Scientist: One lysine stands out at this site, on a strand of the target, where aspartates from the binder's CDR1 and CDR2 both pair with it. The target is MutT from Actinomycetota, and the binder is a nanobody, numbered sequentially along its chain.

Target sequence: MSEQIVLAAGGIIRNNSNEFLVIHRSKYDDWSFPKGKLDHGEELEECALREVHEETGFYCELRDFLGTVAYVDRKGREKKVYYWQMKILDGYFQENSEVDAIDWLHKAQALEILSYSHDRELLTQISST

Starting nanobody: QVQLQESGGGLVQAGGSLRLSCVASGRILPDSDDVWFRQAPGKERKFVAAIDARGTLYAESVKGRFTISRDNAKNTVHLQMNSLKPEDTAVYYCHSFGLGTGLGYWGKGTQVTVSS

Predicted complex (target, then binder):
């Protein structure tokens, strides 16, 4: 990847009821999966777990690597997000400066609420069960 | 249907080199995003290196020792592994996606064993 592309990682979290975690950001009034930028010297797997915890309050266990999404962010920078499937080990949601709500939704409902086509395309390929 | 097949693994002494290949068959994906992962015994699968139209990315543990490259004419991705260490022992998997955003395809893996 070039030095100008923004590298990020995140998680697709499923609970025991086969619901997927989505987050809401008040600044953009959008729904998406938790993710964030890779820190200098950080491995992608570490970034995925850290960003999920920072945005949702959950400590998670990594499951299978899922895939990537690429898009142009609101600042015009190309961004590439590496996603892992995850399962919650501990924690609870606390509202923060970026994320003001979460929801647990079955695949069909998550596909309706997700604000971005790249997130919906990714979820479409994941089994509902 | 895309099928991926890795090759080039084997047994090598520490300090040695191996070159892995991942050949895609079926639908041709000329602008694919290609990633190598590895899974050590009893461990989770971990990112190693990626290549796309913009460049390359490496895990910190392999920077300077491994080089990912792509031969579009042969629909093949390579991982040149130099200065191998016992810690590099793993099954190496390729993963490829290039039909737009979304999930890709996994290969079946090739074993790399680095003896001390």

How do they fit together?

Colleague: Every structure and outcome here is a computed view of the interface, with no laboratory measurement behind it. That lysine is the target's Lys80, and its partners are the binder's Asp33 and Asp52. CDR3 lies along the target's Phe65, Leu66 and Thr68 and reaches a helix near the C-terminus, while framework residues meet Phe65 and the region around Leu44. Each mutant is compared with the baseline, the best design so far.

Scientist: What happens with T56I in CDR2 and F97Y in CDR3?

Colleague: The mutant comes out behind in the prediction. The binder's Thr56 has no steady contact, and its Phe97 rests against the target's Thr68. The mutant cannot be placed reliably, so its contacts are unknown and neither replacement can be singled out.

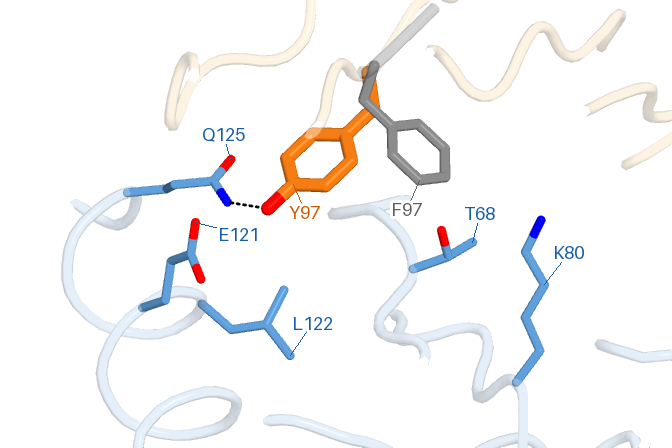
F97Y near the target's Thr68 and Lys80, with the old side chain in gray, the new one in orange and target residues in blue. In every panel, a dashed line is a polar contact in that particular model; the discussion ignores those that don't recur across predictions.

Scientist: And D52N, in CDR2?

Colleague: It is predicted to destabilize the complex greatly. Asp52 forms a salt bridge with the target's Lys80, and with asparagine no dependable binding arrangement emerges. The shape barely changes, which suggests that the negative charge is what matters.

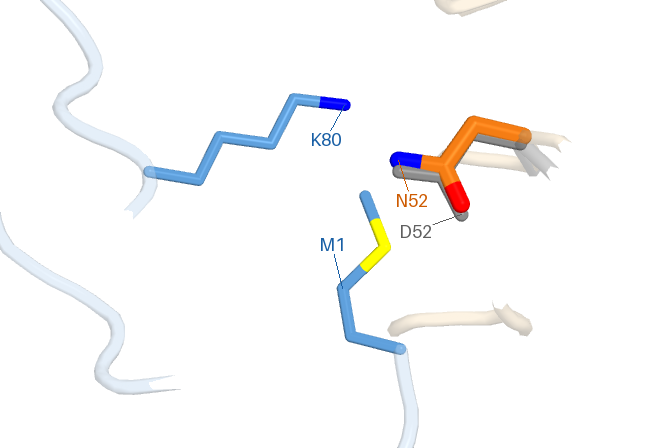
D52N laid onto the earlier design's pose, with the target's Met1 and Lys80.

Scientist: What about D33L in CDR1 with G102Y in CDR3?

Colleague: That pair comes out far behind in the prediction. Leucine cannot reproduce Asp33's salt bridge to the target's Lys80, and tyrosine adds a ring where Gly102 only grazes the target's Gly67, Thr68 and Gln125. Either could contribute, and the mutant's position is too uncertain to tell.

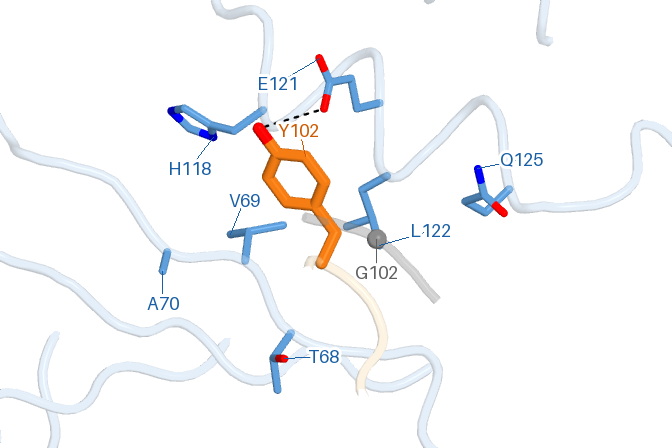
G102Y with target residues including Thr68, Glu121, Leu122 and Gln125.

Scientist: Suppose CDR2 gets L57F and CDR3 gets F97W.

Colleague: Together they are predicted to destabilize the complex. The binder's Leu57 nestles against the target's Leu7, Leu44 and Tyr82, and its Phe97 against Thr68. Both replacements add bulk, so crowding is possible, but there is no trustworthy structure to confirm it.

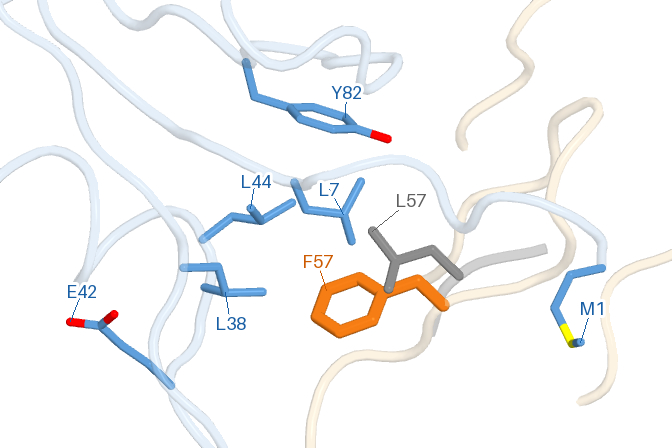
L57F with target residues including Leu7, Leu44 and Tyr82.

Scientist: How does T101K in CDR3 fare?

Colleague: It comes out about level in the prediction, so the baseline stays. Thr101 hydrogen-bonds to the target's Glu121, whereas lysine finds no steady partner despite its complementary charge. The binder's Leu103 also loses its backbone hydrogen bond to the target's Gln125. Apparently these bonds contribute little.

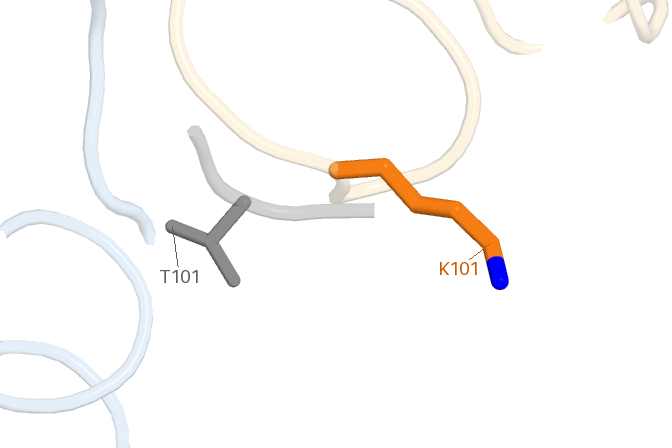
T101K with the old binder laid onto the new pose and no target residue close enough to draw.

Scientist: What does F97Q do in CDR3?

Colleague: It is predicted to stabilize the complex greatly, and it becomes the baseline. Phenylalanine simply leans on the target's Thr68. Glutamine keeps that contact and hydrogen-bonds to both the side chain and the backbone of Thr68. The binder's Thr101 also gains a backbone hydrogen bond to the target's Gln125. The amide probably satisfies polar groups that a phenyl ring can only cover.

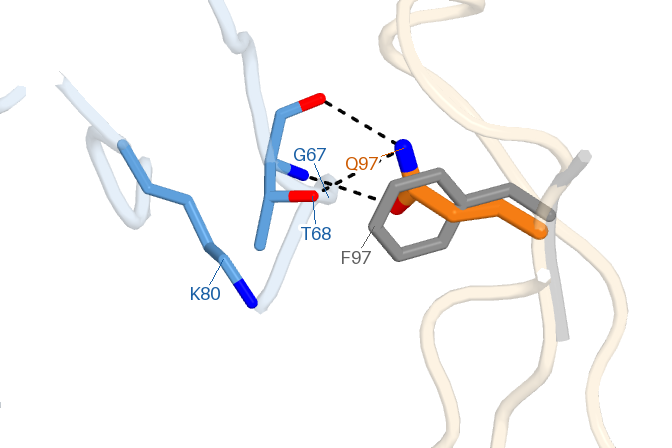
F97Q with the target's Gly67, Thr68 and Lys80.

Scientist: And L99K with T101S, both in CDR3?

Colleague: This mutant comes out ahead in the prediction, and both replacements join the baseline. Position 99 has no steady target contact before or after, and Ser101 lacks Thr101's backbone hydrogen bond to the target's Gln125. The contacts don't explain the gain, and neither replacement can take the credit alone.

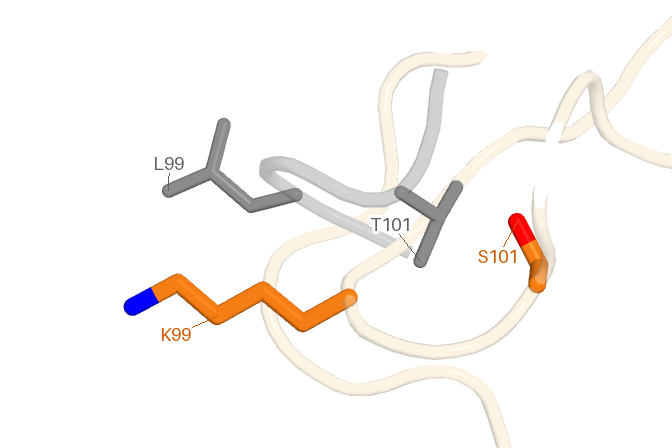
T101S and L99K with the old binder laid onto the new pose and no target residue close enough to draw.

Scientist: What about R54S in CDR2?

Colleague: Predicted stability is essentially unchanged, and the baseline keeps Arg54. Its salt bridge to the target's Glu78 gives way to serine resting against the target's Ile5. Either that bridge is worth little or the new contact makes up for it.

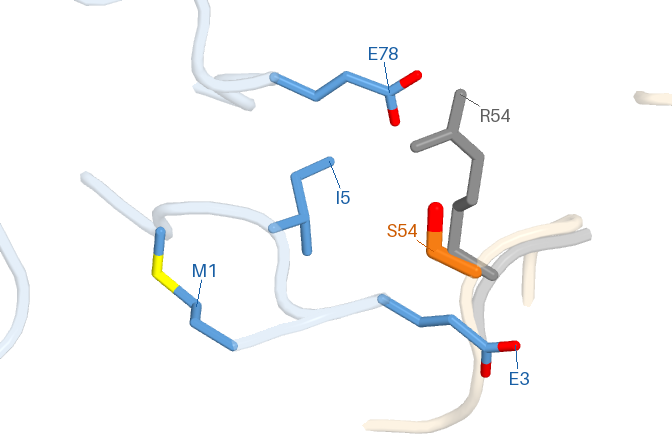
R54S with the target's Met1, Glu3, Ile5 and Glu78.

Scientist: And A50V, also in CDR2?

Colleague: In the prediction it comes out far behind. Alanine and valine each only brush the target's Tyr82, so the contacts offer no clear reason. Perhaps a bulkier side chain fits poorly here or disturbs the binder's own structure.

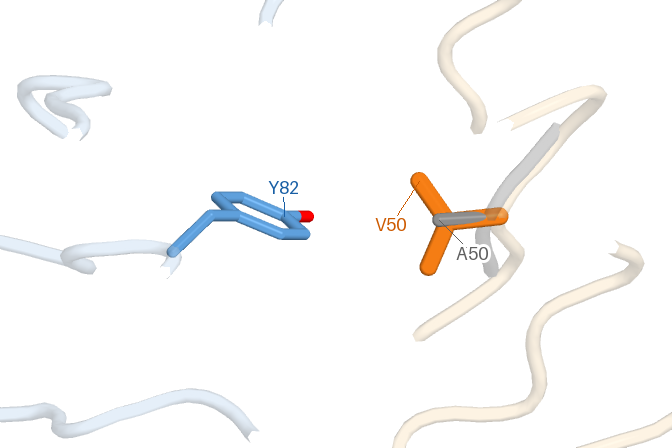
A50V with the target's Tyr82.

Scientist: How does R54T compare?

Colleague: It comes out roughly even in the prediction and is not kept. The salt bridge to the target's Glu78 goes, and the backbone of Thr54 hydrogen-bonds to that of the target's Ser2. As with serine, the position finds another partner near the target's N-terminus.

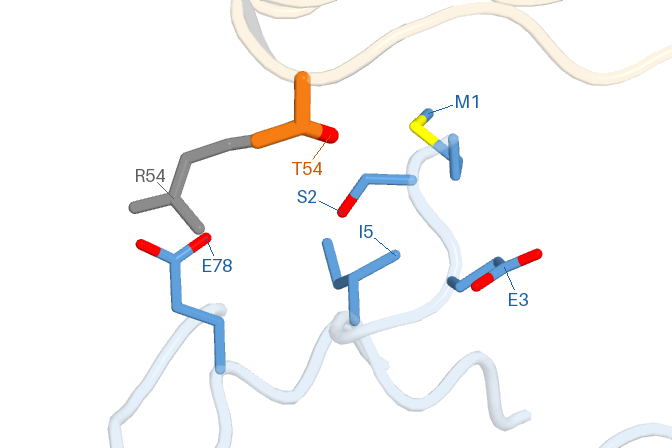
R54T with target residues including Ser2, Ile5 and Glu78.

Scientist: What if D33A is combined with A50P?

Colleague: The combination is predicted to destabilize the complex severely. In the baseline, Asp33 hydrogen-bonds to the target's Thr68 and both lies against Lys80 and pairs with its charge. Alanine hardly reaches Lys80, and Pro50, like Ala50, only skims the target's Tyr82.

Elsewhere, the binder's Asp52 loses its bridge to Lys80, and its Glu60 leaves the target's Gly41. The binder's Ser101 now touches the target's Val69, and its Gly102 makes a backbone hydrogen bond with Thr68. Those gains seem not to offset the losses around the lysine, though the blame can't be divided between the replacements.

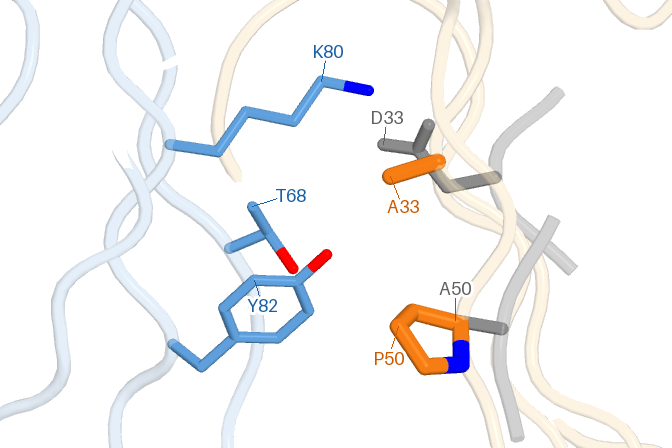
D33A and A50P with the target's Thr68, Lys80 and Tyr82.

Scientist: And D33T in CDR1?

Colleague: Threonine comes out ahead in the prediction and enters the baseline. Aspartate's salt bridge to the target's Lys80 and hydrogen bond to Thr68 give way to a hydrogen bond with Lys80. The binder's Ala50 now sits against the target's Tyr82, and its Gln97 against Gly67. With Asp52 still supplying a charge, a neutral polar partner may be enough here, while letting its neighbors settle closer.

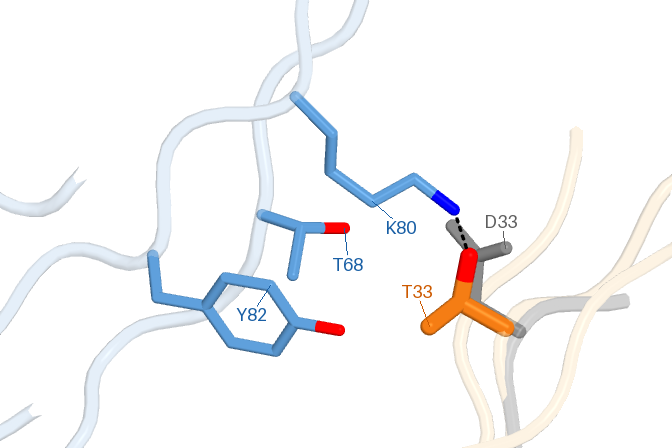
D33T with the target's Thr68, Lys80 and Tyr82.

Scientist: What does T33A do from there?

Colleague: A large destabilization is predicted. Thr33's hydrogen bond to the target's Lys80 disappears, and alanine makes only glancing contact with Thr68 and Lys80. This replacement is made alone, so it suggests that position 33 needs a polar group that reaches the lysine.

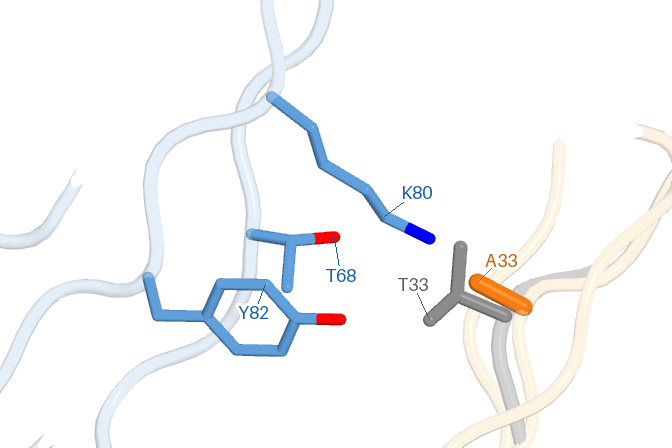
T33A with the target's Thr68, Lys80 and Tyr82.

Scientist: What about G102F with L103I in CDR3?

Colleague: The mutant comes out neither ahead nor behind in the prediction, so the baseline holds. Gly102 merely grazes the target's Gln125. Phe102 spreads over the target's strand from Leu66 to Val69, along with Tyr83, Leu122, Gln125 and Ile126, and makes a backbone hydrogen bond to Gln125. However, Ile103 keeps only Gln125 where Leu103 also touches Leu66, and the binder's Gln97 loses Gly67. The gains and losses may cancel, so wider contact need not mean stronger predicted binding.

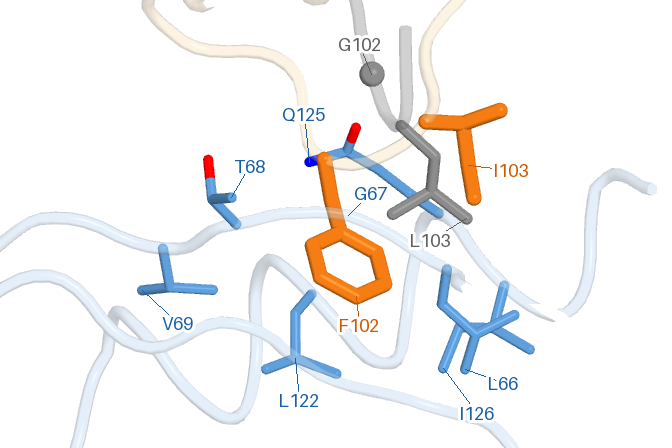
G102F and L103I with target residues including Leu66, Thr68, Leu122 and Gln125.

Scientist: And D52I together with Q97G?

Colleague: They come out far behind in the prediction, with no reliable placement on the target. Isoleucine cannot form Asp52's salt bridge with the target's Lys80, and glycine has no side chain to make Gln97's hydrogen bonds with Thr68. Both losses plausibly matter, but their shares are unknown.

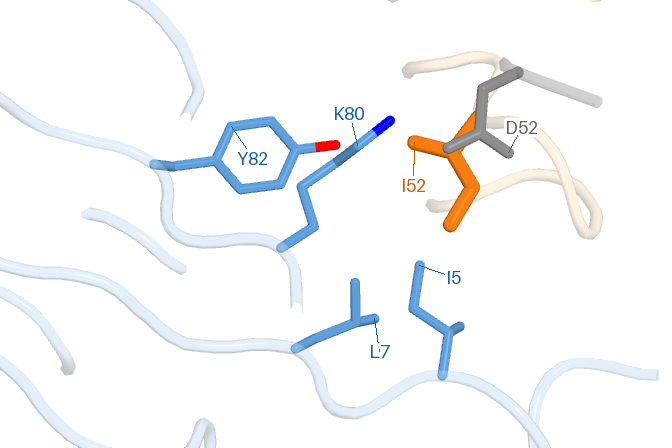
D52I laid onto the earlier design's pose, with the target's Ile5, Leu7, Lys80 and Tyr82.

Scientist: How does Q97L fare?

Colleague: Leucine is predicted to destabilize the complex sharply, and the binding arrangement becomes uncertain. Gln97 lies against the target's Gly67 and Thr68 and hydrogen-bonds to the latter. Leucine is similar in size but has no amide. Taken with phenylalanine, this points to hydrogen bonding as glutamine's advantage.

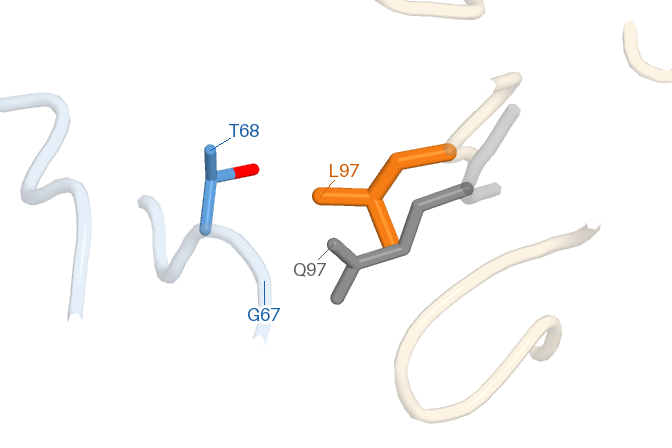
Q97L with the target's Gly67 and Thr68.

Scientist: And R54I?

Colleague: Predicted stability hardly moves, and arginine stays. Isoleucine gives up the bridge to the target's Glu78 and rests on its Gln4 and Ile5. Charged, polar and hydrophobic side chains all perform alike here, which suggests a tolerant position.

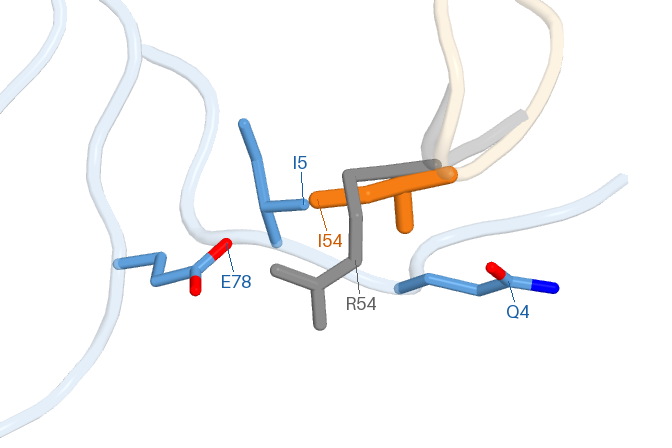
R54I with the target's Gln4, Ile5 and Glu78.

Scientist: Which design is best overall?

Colleague: The one carrying D33T, F97Q, L99K and T101S. It comes out far ahead of the start in the prediction, and its interface is modelled with confidence.

Final nanobody: QVQLQESGGGLVQAGGSLRLSCVASGRILPDSTDVWFRQAPGKERKFVAAIDARGTLYAESVKGRFTISRDNAKNTVHLQMNSLKPEDTAVYYCHSQGKGSGLGYWGKGTQVTVSS

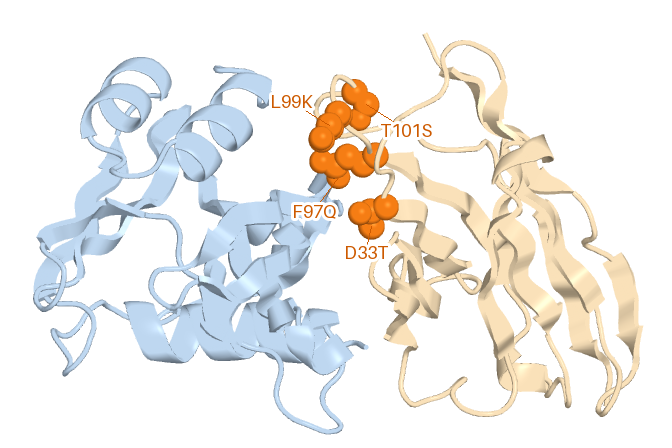
The whole final complex, with the target in pale blue, the binder in pale orange and side chains that differ from the start as orange spheres.

Scientist: So what does this target want from a binder?

Colleague: The predictions favor well-matched polar partners for the target's Lys80 and Thr68. For Lys80, that means a negatively charged aspartate at binder position 52 and a small hydrogen-bonding side chain at 33, where threonine does best. For Thr68, it means glutamine at 97, engaging both side chain and backbone.

Around these, the binder's Leu57 covers the target's Leu7, Leu44 and Tyr82, and its small Ala50 meets Tyr82. Binder residues Phe37, His95 and Trp106 lie against Phe65, Phe47 against Leu44, and Glu60 against Gly41 and Glu43, although no mutant tests these five. Position 54 accepts varied chemistry, while Lys99 and Ser101 are favored as a pair without steady target contact.

The predictions argue against removing the charge at 52, putting alanine at 33, placing a purely hydrophobic side chain at 97, or enlarging Ala50 to valine.